Q: The target is the glycine cleavage system H protein from Atribacterota: MNIPKDLLYTPEHLWVKEENGAYRCGITDFAQEELGDLVYVELPKPNLTVKKGDKIGDVESIKTVSNLYSPISGVITEVNSLLENKPEVINQSPYEKGWICVIQSTQPEEVGQLLSSDDYNKVIQENK

The starting nanobody, numbered sequentially like the target, is: EVQLLESGGGEVQPGGSLRLSCAASGFSISEYDLSWYRQAPGKQREWVSVIFSDGNAFYAESVKGRFTISRDNAKNTLYLQMSSLRAEDTAVYYCTSNRRLGDDPYDAEKYWGQGTLVTVKP

Computed backbone of the complex, before any changes:
């Protein structure tokens, strides 16, 4: 189970990477392993204004559908269109090629509410 | 008929300034969040700035400190004051309006303008 220390996380199993005031997001290694092989990603629409906790899309495996919830308030500025045809990239490379969207923050204080890797690891252990 | 119409684009030297306008018709902007986006040739459309209905404004990192978004609800118009322009600011600039109708972000009234070209000479 890989939990990079330079990322931030949500209890809903998203990772968040800061990129000069923007935030790249995807699902964690734990989440993709629990879901199994993904067959479909409903990507968020670019240019969508969201609040923290809004449903912005979902990921679908043969076992289940898991909703994606925005980790922060902001504007979705990029989506990873590769996932339209190759959802399995999330399974293969969850922290690199498997990113889902980029969000420009409009509530910068919310970033301080995100989990460190150590705190996220506690969330995973409680759910075992 | 709902329309957003951008104006004020043109050619400018590096370091120069332009003021873009976006006139709305067919609806009142007072309840809407207003944004500017831009699209350079061969690139995807990128967010530039937003001003919410309450007046709070936010900027993409690439334009922060150089661009100022503003709204005039009485004139039903959105503005973008651009200064210290650079070659990478060359793009077609689009205004948008958005009003969320409920808790679902996809349940919203959203309108787009036709765009105005800004060219910053090399």
């Amino acid at each position: 189970m890989n939990i990079p220390k330079d990322l931030l996380y949500t209890p809903e199993h998203l990772w968040v990477k800061e990129e000069n005031g923007a935030y790249r997001c995807g699902i964690t290694d734990f989440a993709q392993e629990e879901l199994g092989d993904l067959v479909y990603v409903e990507l968020p629409k670019p240019n969508l204004t969201v609040k923290k906790g809004d449903k912005i899309g979902d990921v679908e495996s043969i076992k289940t559908v898991s909703n994606l919830y925005s980790p922060i308030s902001g504007v979705i500025t990029e989506v990873n269109s590769l996932l339209e045809n190759k959802p399995e990239v999330i399974n293969q490379s969850p922290y690199e090629k498997g990113w889902i969207c980029v969000i420009q923050s409009t509530q910068p204080e919310e970033v301080g509410q995100l989990l460190s890797s150590d705190d996220y690891n506690k969330v995973i252990q409680e759910n075992k | 008929e709902v329309q957003l119409l951008e104006s004020g684009g043109g050619e400018v030297q590096p370091g120069g300034s332009l003021r873009l306008s976006c006139a709305a018709s067919g609806f009142s902007i007072s309840e809407y969040d207003l944004s500017w986006y831009r699209q350079a040739p061969g690139k995807q459309r990128e967010w530039v700035s937003v001003i919410f209905s309450d007046g709070n404004a936010f900027y993409a990192e690439s334009v922060k400190g150089r661009f100022t978004i503003s709204r005039d609800n009485a004139k039903n118009t959105l503005y973008l004051q651009m200064s210290s322009l650079r070659a990478e600011d060359t793009a077609v600039y689009y205004c948008t309006s958005n009003r969320r109708l409920g808790d679902d972000p996809y349940d919203a009234e959203k309108y787009w303008g036709q765009g105005t070209l800004v060219t910053v000479k090399p």

A: All structures and outcomes here are computed from models of the binding interface, not measured.

Q: What does F52L do in the binder's CDR2?

A: The modelled interface improves greatly, and this variant becomes the current lead. Leu52 rests against target Thr106 as phenylalanine did, while binder Phe58 gains contact with target Pro108. The smaller hydrophobic side chain may let the neighbouring surfaces fit more closely.

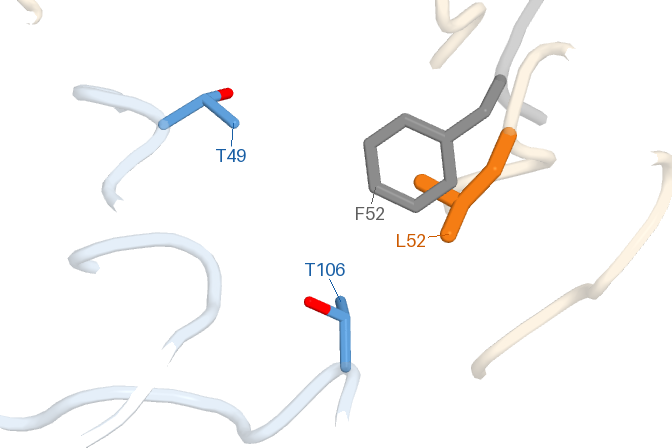
F52L, with the old side chain in gray, the new one in orange, and target Thr49 and Thr106 in blue. These views use one predicted model apiece and draw its polar contacts as dashes; the discussion ignores those that don't recur across predictions.

Q: What about S97L, in CDR3?

A: This variant is expected to be a weaker binder, so Ser97 stays. Neither side chain has a steady target partner, but binder Phe58 loses target Pro108 and binder Arg100 leaves target Lys51, suggesting an indirect effect of the added bulk.

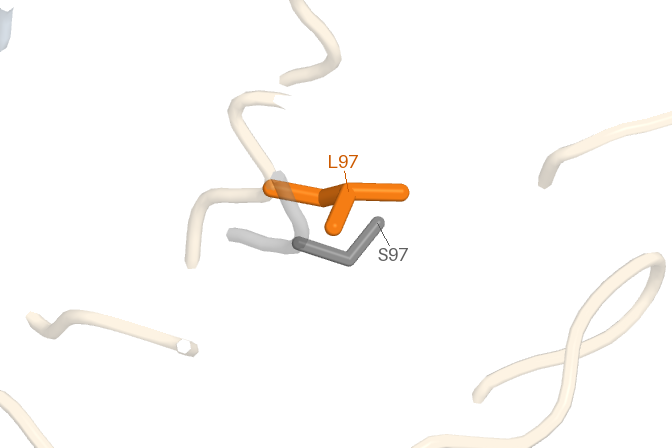
S97L, with no target residue near enough to draw.

Q: And G102S, further along CDR3?

A: It is predicted to be advantageous and joins the current lead. Neither glycine nor serine holds a contact with the target here, so the contacts leave the gain unexplained.

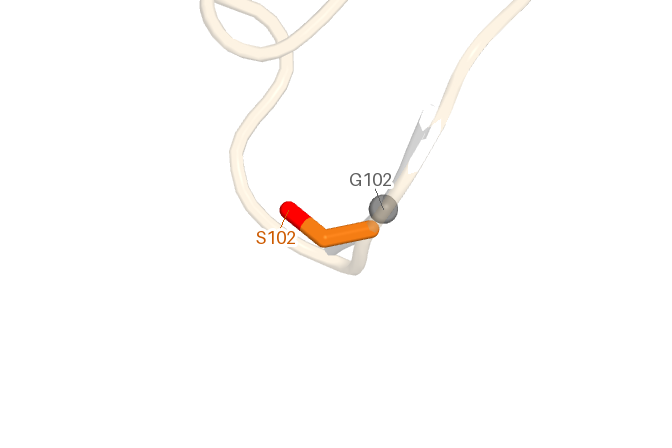
G102S, with no target residue within drawing range.

Q: How do Y106N and K110E fare together in CDR3?

A: The modelled interface deteriorates, and both are dropped. Asn106 still touches target Leu48 but lacks tyrosine's packing and backbone hydrogen bond with target Lys45. Glu110 forms a salt bridge to that lysine, replacing Lys110's hydrogen bond to the backbone of target Asn47. Either mutation could be responsible.

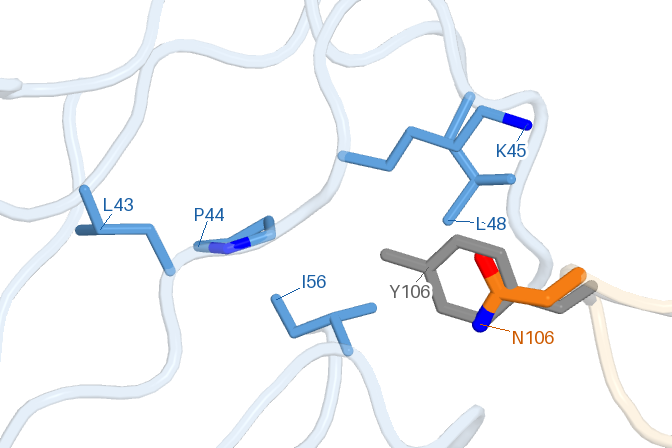
Y106N, with target Leu43, Pro44, Lys45, Leu48 and Ile56.

Q: What happens with A57T in CDR2?

A: It is predicted to be tolerated, with essentially no change, and is not carried forward. Neither residue engages the target consistently, which fits a neutral result.

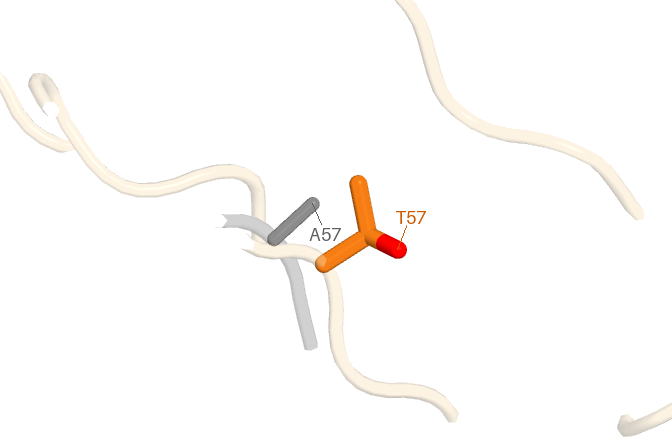
A57T, with no target residue close enough to show.

Q: What does Y106R do in CDR3?

A: A weaker binder is expected, so the current lead stands. Arg106 keeps contact with target Leu48 and makes a salt bridge to target Glu42, while binder Pro105 reaches target Val50. These gains apparently fail to offset losing tyrosine's packing and hydrogen bond at target Lys45.

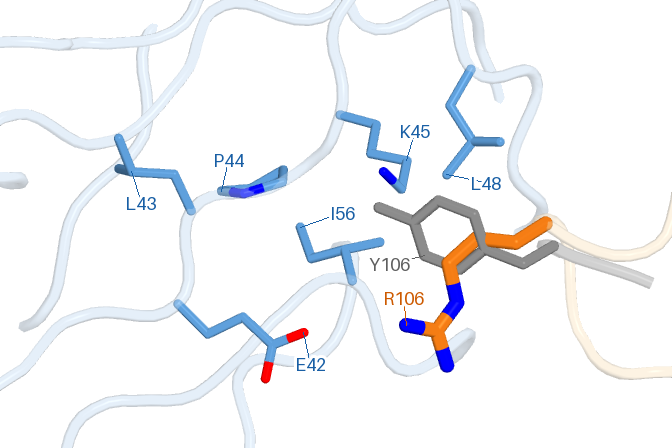
Y106R, with target residues including Glu42, Lys45 and Leu48.

Q: And D103H, in the same loop?

A: This mutation is predicted to be damaging and is left out. Both residues only graze target Asp54, so trading away the negative charge brings no new interaction. Binder Arg100 also stops resting against target Lys51, which may contribute.

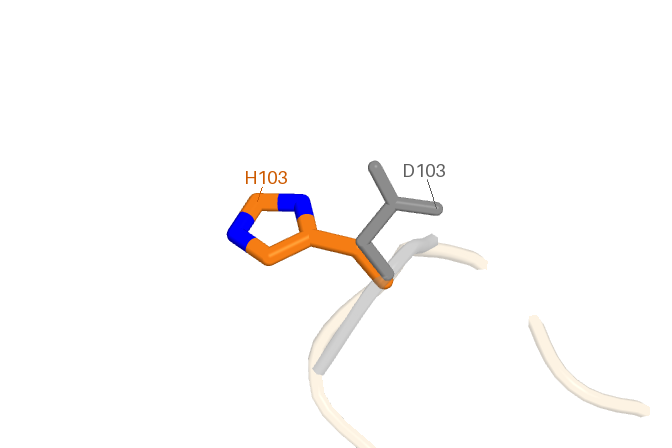
D103H, with no target residue near enough to appear.

Q: How does K110D fare in CDR3?

A: The variant is expected to be a stronger binder and becomes the current lead. Lys110 hydrogen-bonded to the backbone of target Asn47, whereas the shorter Asp110 bonds to its side chain. Binder Thr96 also gains a hydrogen bond to that asparagine, and binder Gln44 to target Ser81. Binder Phe58 moves from target Pro108 to Gln104, and binder Tyr106 loses its bond to target Lys45. Better polar pairing around the asparagine plausibly outweighs the losses.

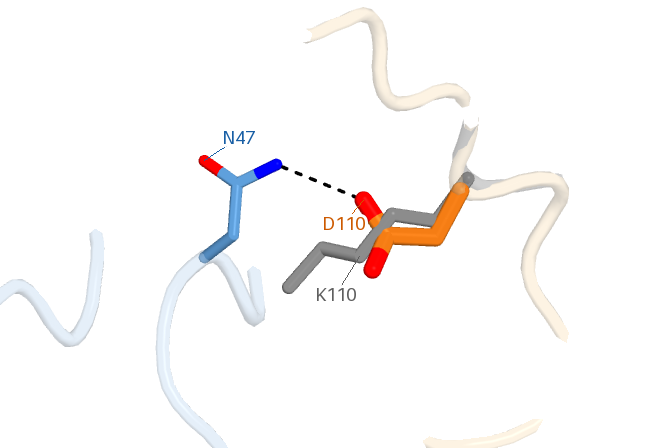
K110D beside target Asn47, with the old binder laid onto the new pose.

Q: What does S97L do on this background?

A: The modelled interface deteriorates, and the current lead is unchanged. Leucine, like serine, only brushes target Asn47. Binder Val50 gains contact with target Val75, and binder Asn98 with target Asn47 and Leu48. However, binder Gln44, Phe58 and Pro105 lose target Ser81, Gln104 and Val50 respectively, apparently a poor exchange.

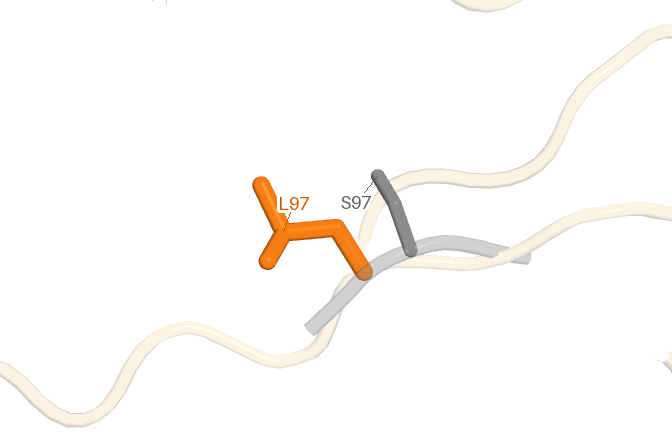
S97L, with no target residue in drawing range.

Q: What about S97L together with Y106L?

A: The pair is predicted to be advantageous, and both enter the current lead. The binder shifts, and the backbone of Leu97 hydrogen-bonds to target Asn47. Leu106 gives up tyrosine's contacts with target Lys45, Leu48 and Ile56. Binder Asp33, Val50 and Asn98 gain packing against target Thr49, Val75 and Asn47 respectively, although some contacts elsewhere go, including binder Gln44's bond to target Ser81.

Since S97L alone is unfavourable, removing the tyrosine may free the binder to settle where Leu97 fits. No variant shows what Y106L does without it.

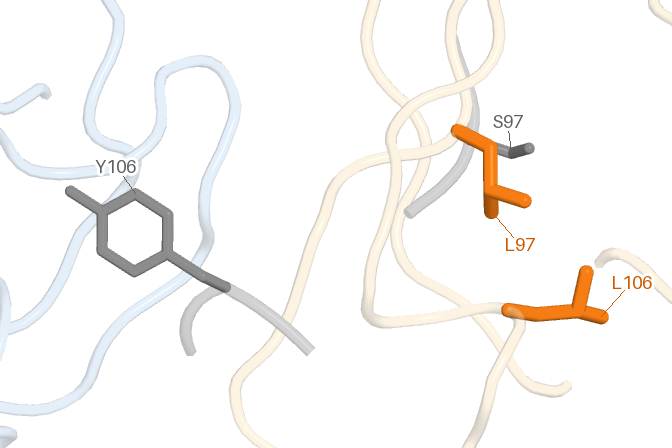
Y106L and S97L, with the old binder laid onto the new pose and no target residue close enough to draw.

Q: What does L101Q do in CDR3?

A: It is expected to give a weaker binder, so Leu101 stays. Leucine lies against target Leu48 and Asp54; glutamine keeps the former and hydrogen-bonds to the backbone of target Lys55. Binder Asp33 loses its packing with target Thr49, and binder Arg99 its bond to target Pro46. The new polar contact seems not to compensate.

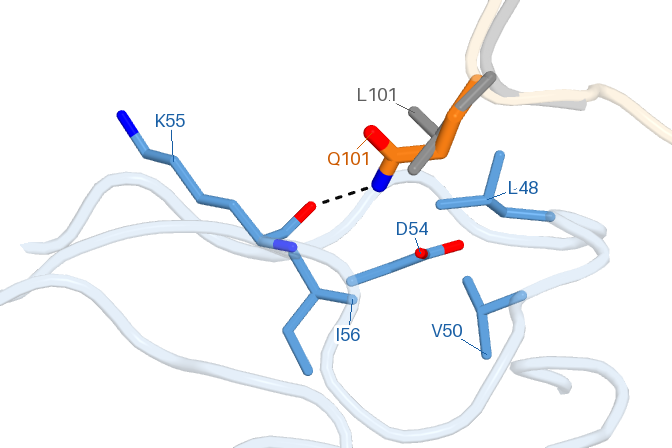
L101Q, with target Leu48, Val50, Asp54, Lys55 and Ile56.

Q: And N98T, also in CDR3?

A: The modelled interface deteriorates sharply, and the mutation is discarded. Asn98 touches target Asn47 and hydrogen-bonds to target Thr49. In a shifted pose, threonine touches target Asn47 and Leu48 but bonds to the backbone of target Pro46 instead. Binder Ser35 gains a bond to target Asn47 as binder Tyr37 loses its own. The amide of Asn98 may help keep the loop aligned.

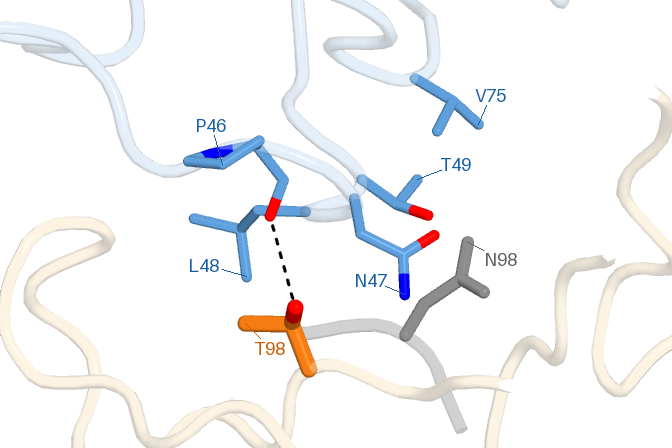
N98T, with target Pro46, Asn47, Leu48, Thr49 and Val75.

Q: How do S28T in CDR1 and D110Q in CDR3 fare together?

A: A much weaker binder is expected, and neither is kept. Position 28 has no lasting target contact either way. Gln110 bonds to the backbone of target Pro46, where Asp110 rested against target Asn47. The pose shifts, and binder Asn98 and Arg99 lose hydrogen bonds to target Thr49 and Pro46 respectively. The direct contact changes are at position 110, but the mutations' effects cannot be separated.

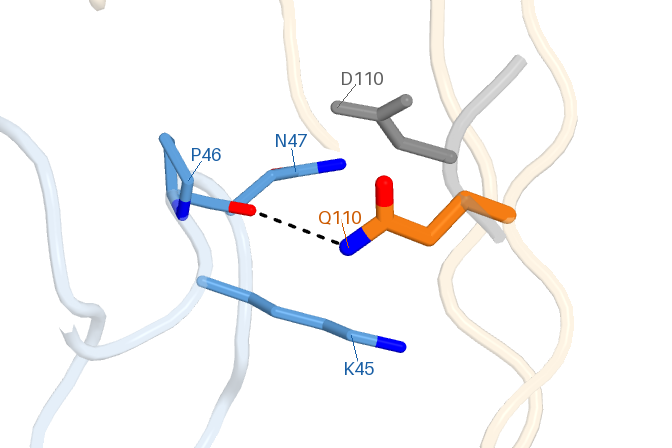
D110Q, with target Lys45, Pro46 and Asn47.

Q: What about S35D in CDR1?

A: It is predicted to be severely damaging, so Ser35 remains. Serine only skims target Asn47, and with aspartate the binder cannot be placed reliably. A larger, charged group may be hard to accommodate here, but there are no dependable contacts to confirm that.

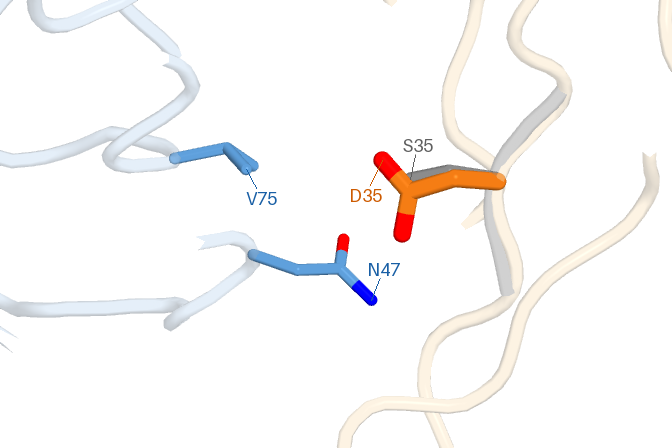
S35D near target Asn47 and Val75, with the variant laid onto the earlier design's pose.

Q: What do R100I and L101Y do together in CDR3?

A: The modelled interface deteriorates, and the current lead stands. Arg100 only brushes target Leu48 and Thr49, while Ile100 bonds through its backbone to target Lys45. Tyr101 keeps target Leu48 but exchanges target Asp54 for Lys55. Binder Arg99 now has its positive charge near target Lys45, and binder Asp110 loses target Asn47. Repulsion may contribute, though neither mutation can be singled out.

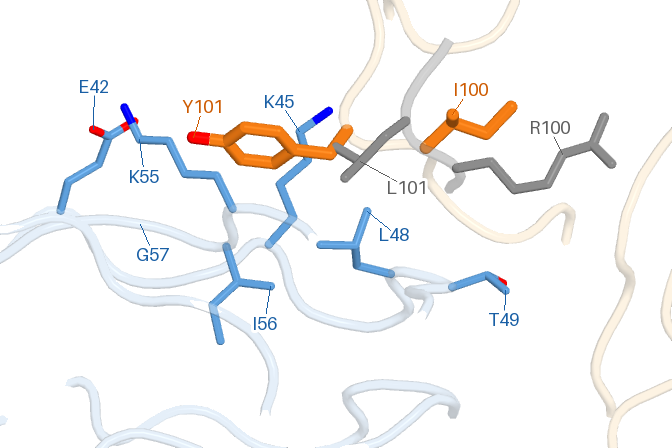
L101Y and R100I, with target residues including Lys45, Leu48, Thr49 and Lys55.

Q: And V50Q in CDR2?

A: This variant is expected to be a far weaker binder and is set aside. Binder Val50 sits against target Val75, whereas glutamine only grazes target Thr106 in a different pose. A longer, polar side chain probably suits that small hydrophobic contact poorly.

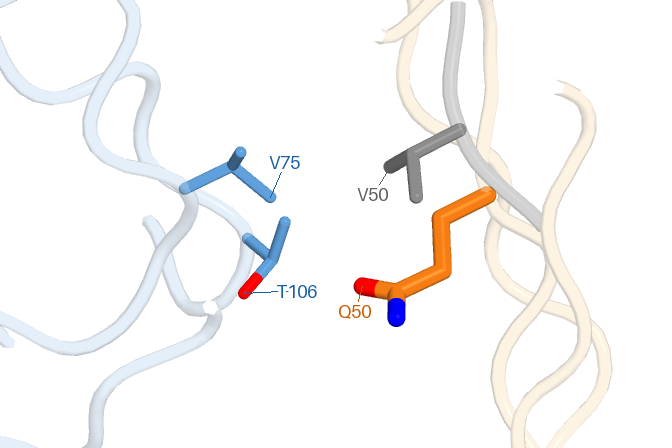
V50Q, with target Val75 and Thr106.

Q: Which design comes out best overall?

A: The one carrying F52L, S97L, G102S, Y106L and K110D, which has a confidently modelled interface and is expected to be a much stronger binder than the start: EVQLLESGGGEVQPGGSLRLSCAASGFSISEYDLSWYRQAPGKQREWVSVILSDGNAFYAESVKGRFTISRDNAKNTLYLQMSSLRAEDTAVYYCTLNRRLSDDPLDAEDYWGQGTLVTVKP

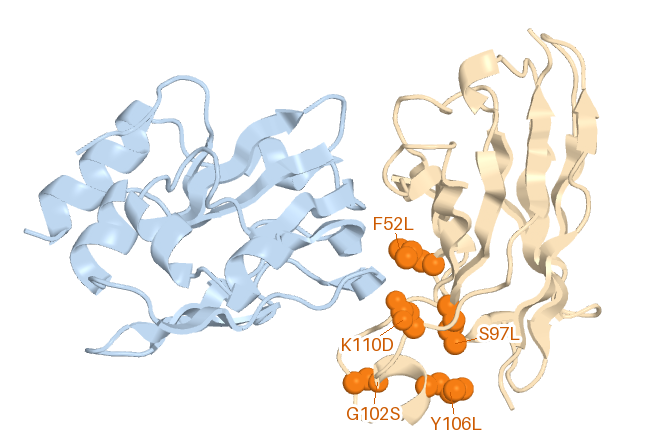
The final complex, with the target in pale blue, the binder in pale orange and the mutated side chains as orange spheres.

Q: What does this target want from a binder?

A: The predictions favor hydrogen bonding along the target strand from Asn47 to Thr49. Binder Tyr37, Thr96 and the Leu97 backbone bond to target Asn47, with Asp110 and Trp112 packed alongside. Binder Asp33 and Asn98 bond to target Thr49, and binder Arg99 pairs backbone to backbone with the strand.

Around this, they favor aliphatic binder side chains: Val50 against target Val75, Leu52 against target Thr106 and Leu101 against target Leu48. The binder's aromatic Trp47 covers target Thr77 and Gln104, and its Phe58 meets target Thr106. Binder Leu97 is favored only alongside Leu106.

In the binder, they disfavor glutamine at 50 or 101, aspartate at 35, threonine at 98 and histidine at 103. A new salt bridge or hydrogen bond is no assurance of a predicted gain when it displaces existing contacts.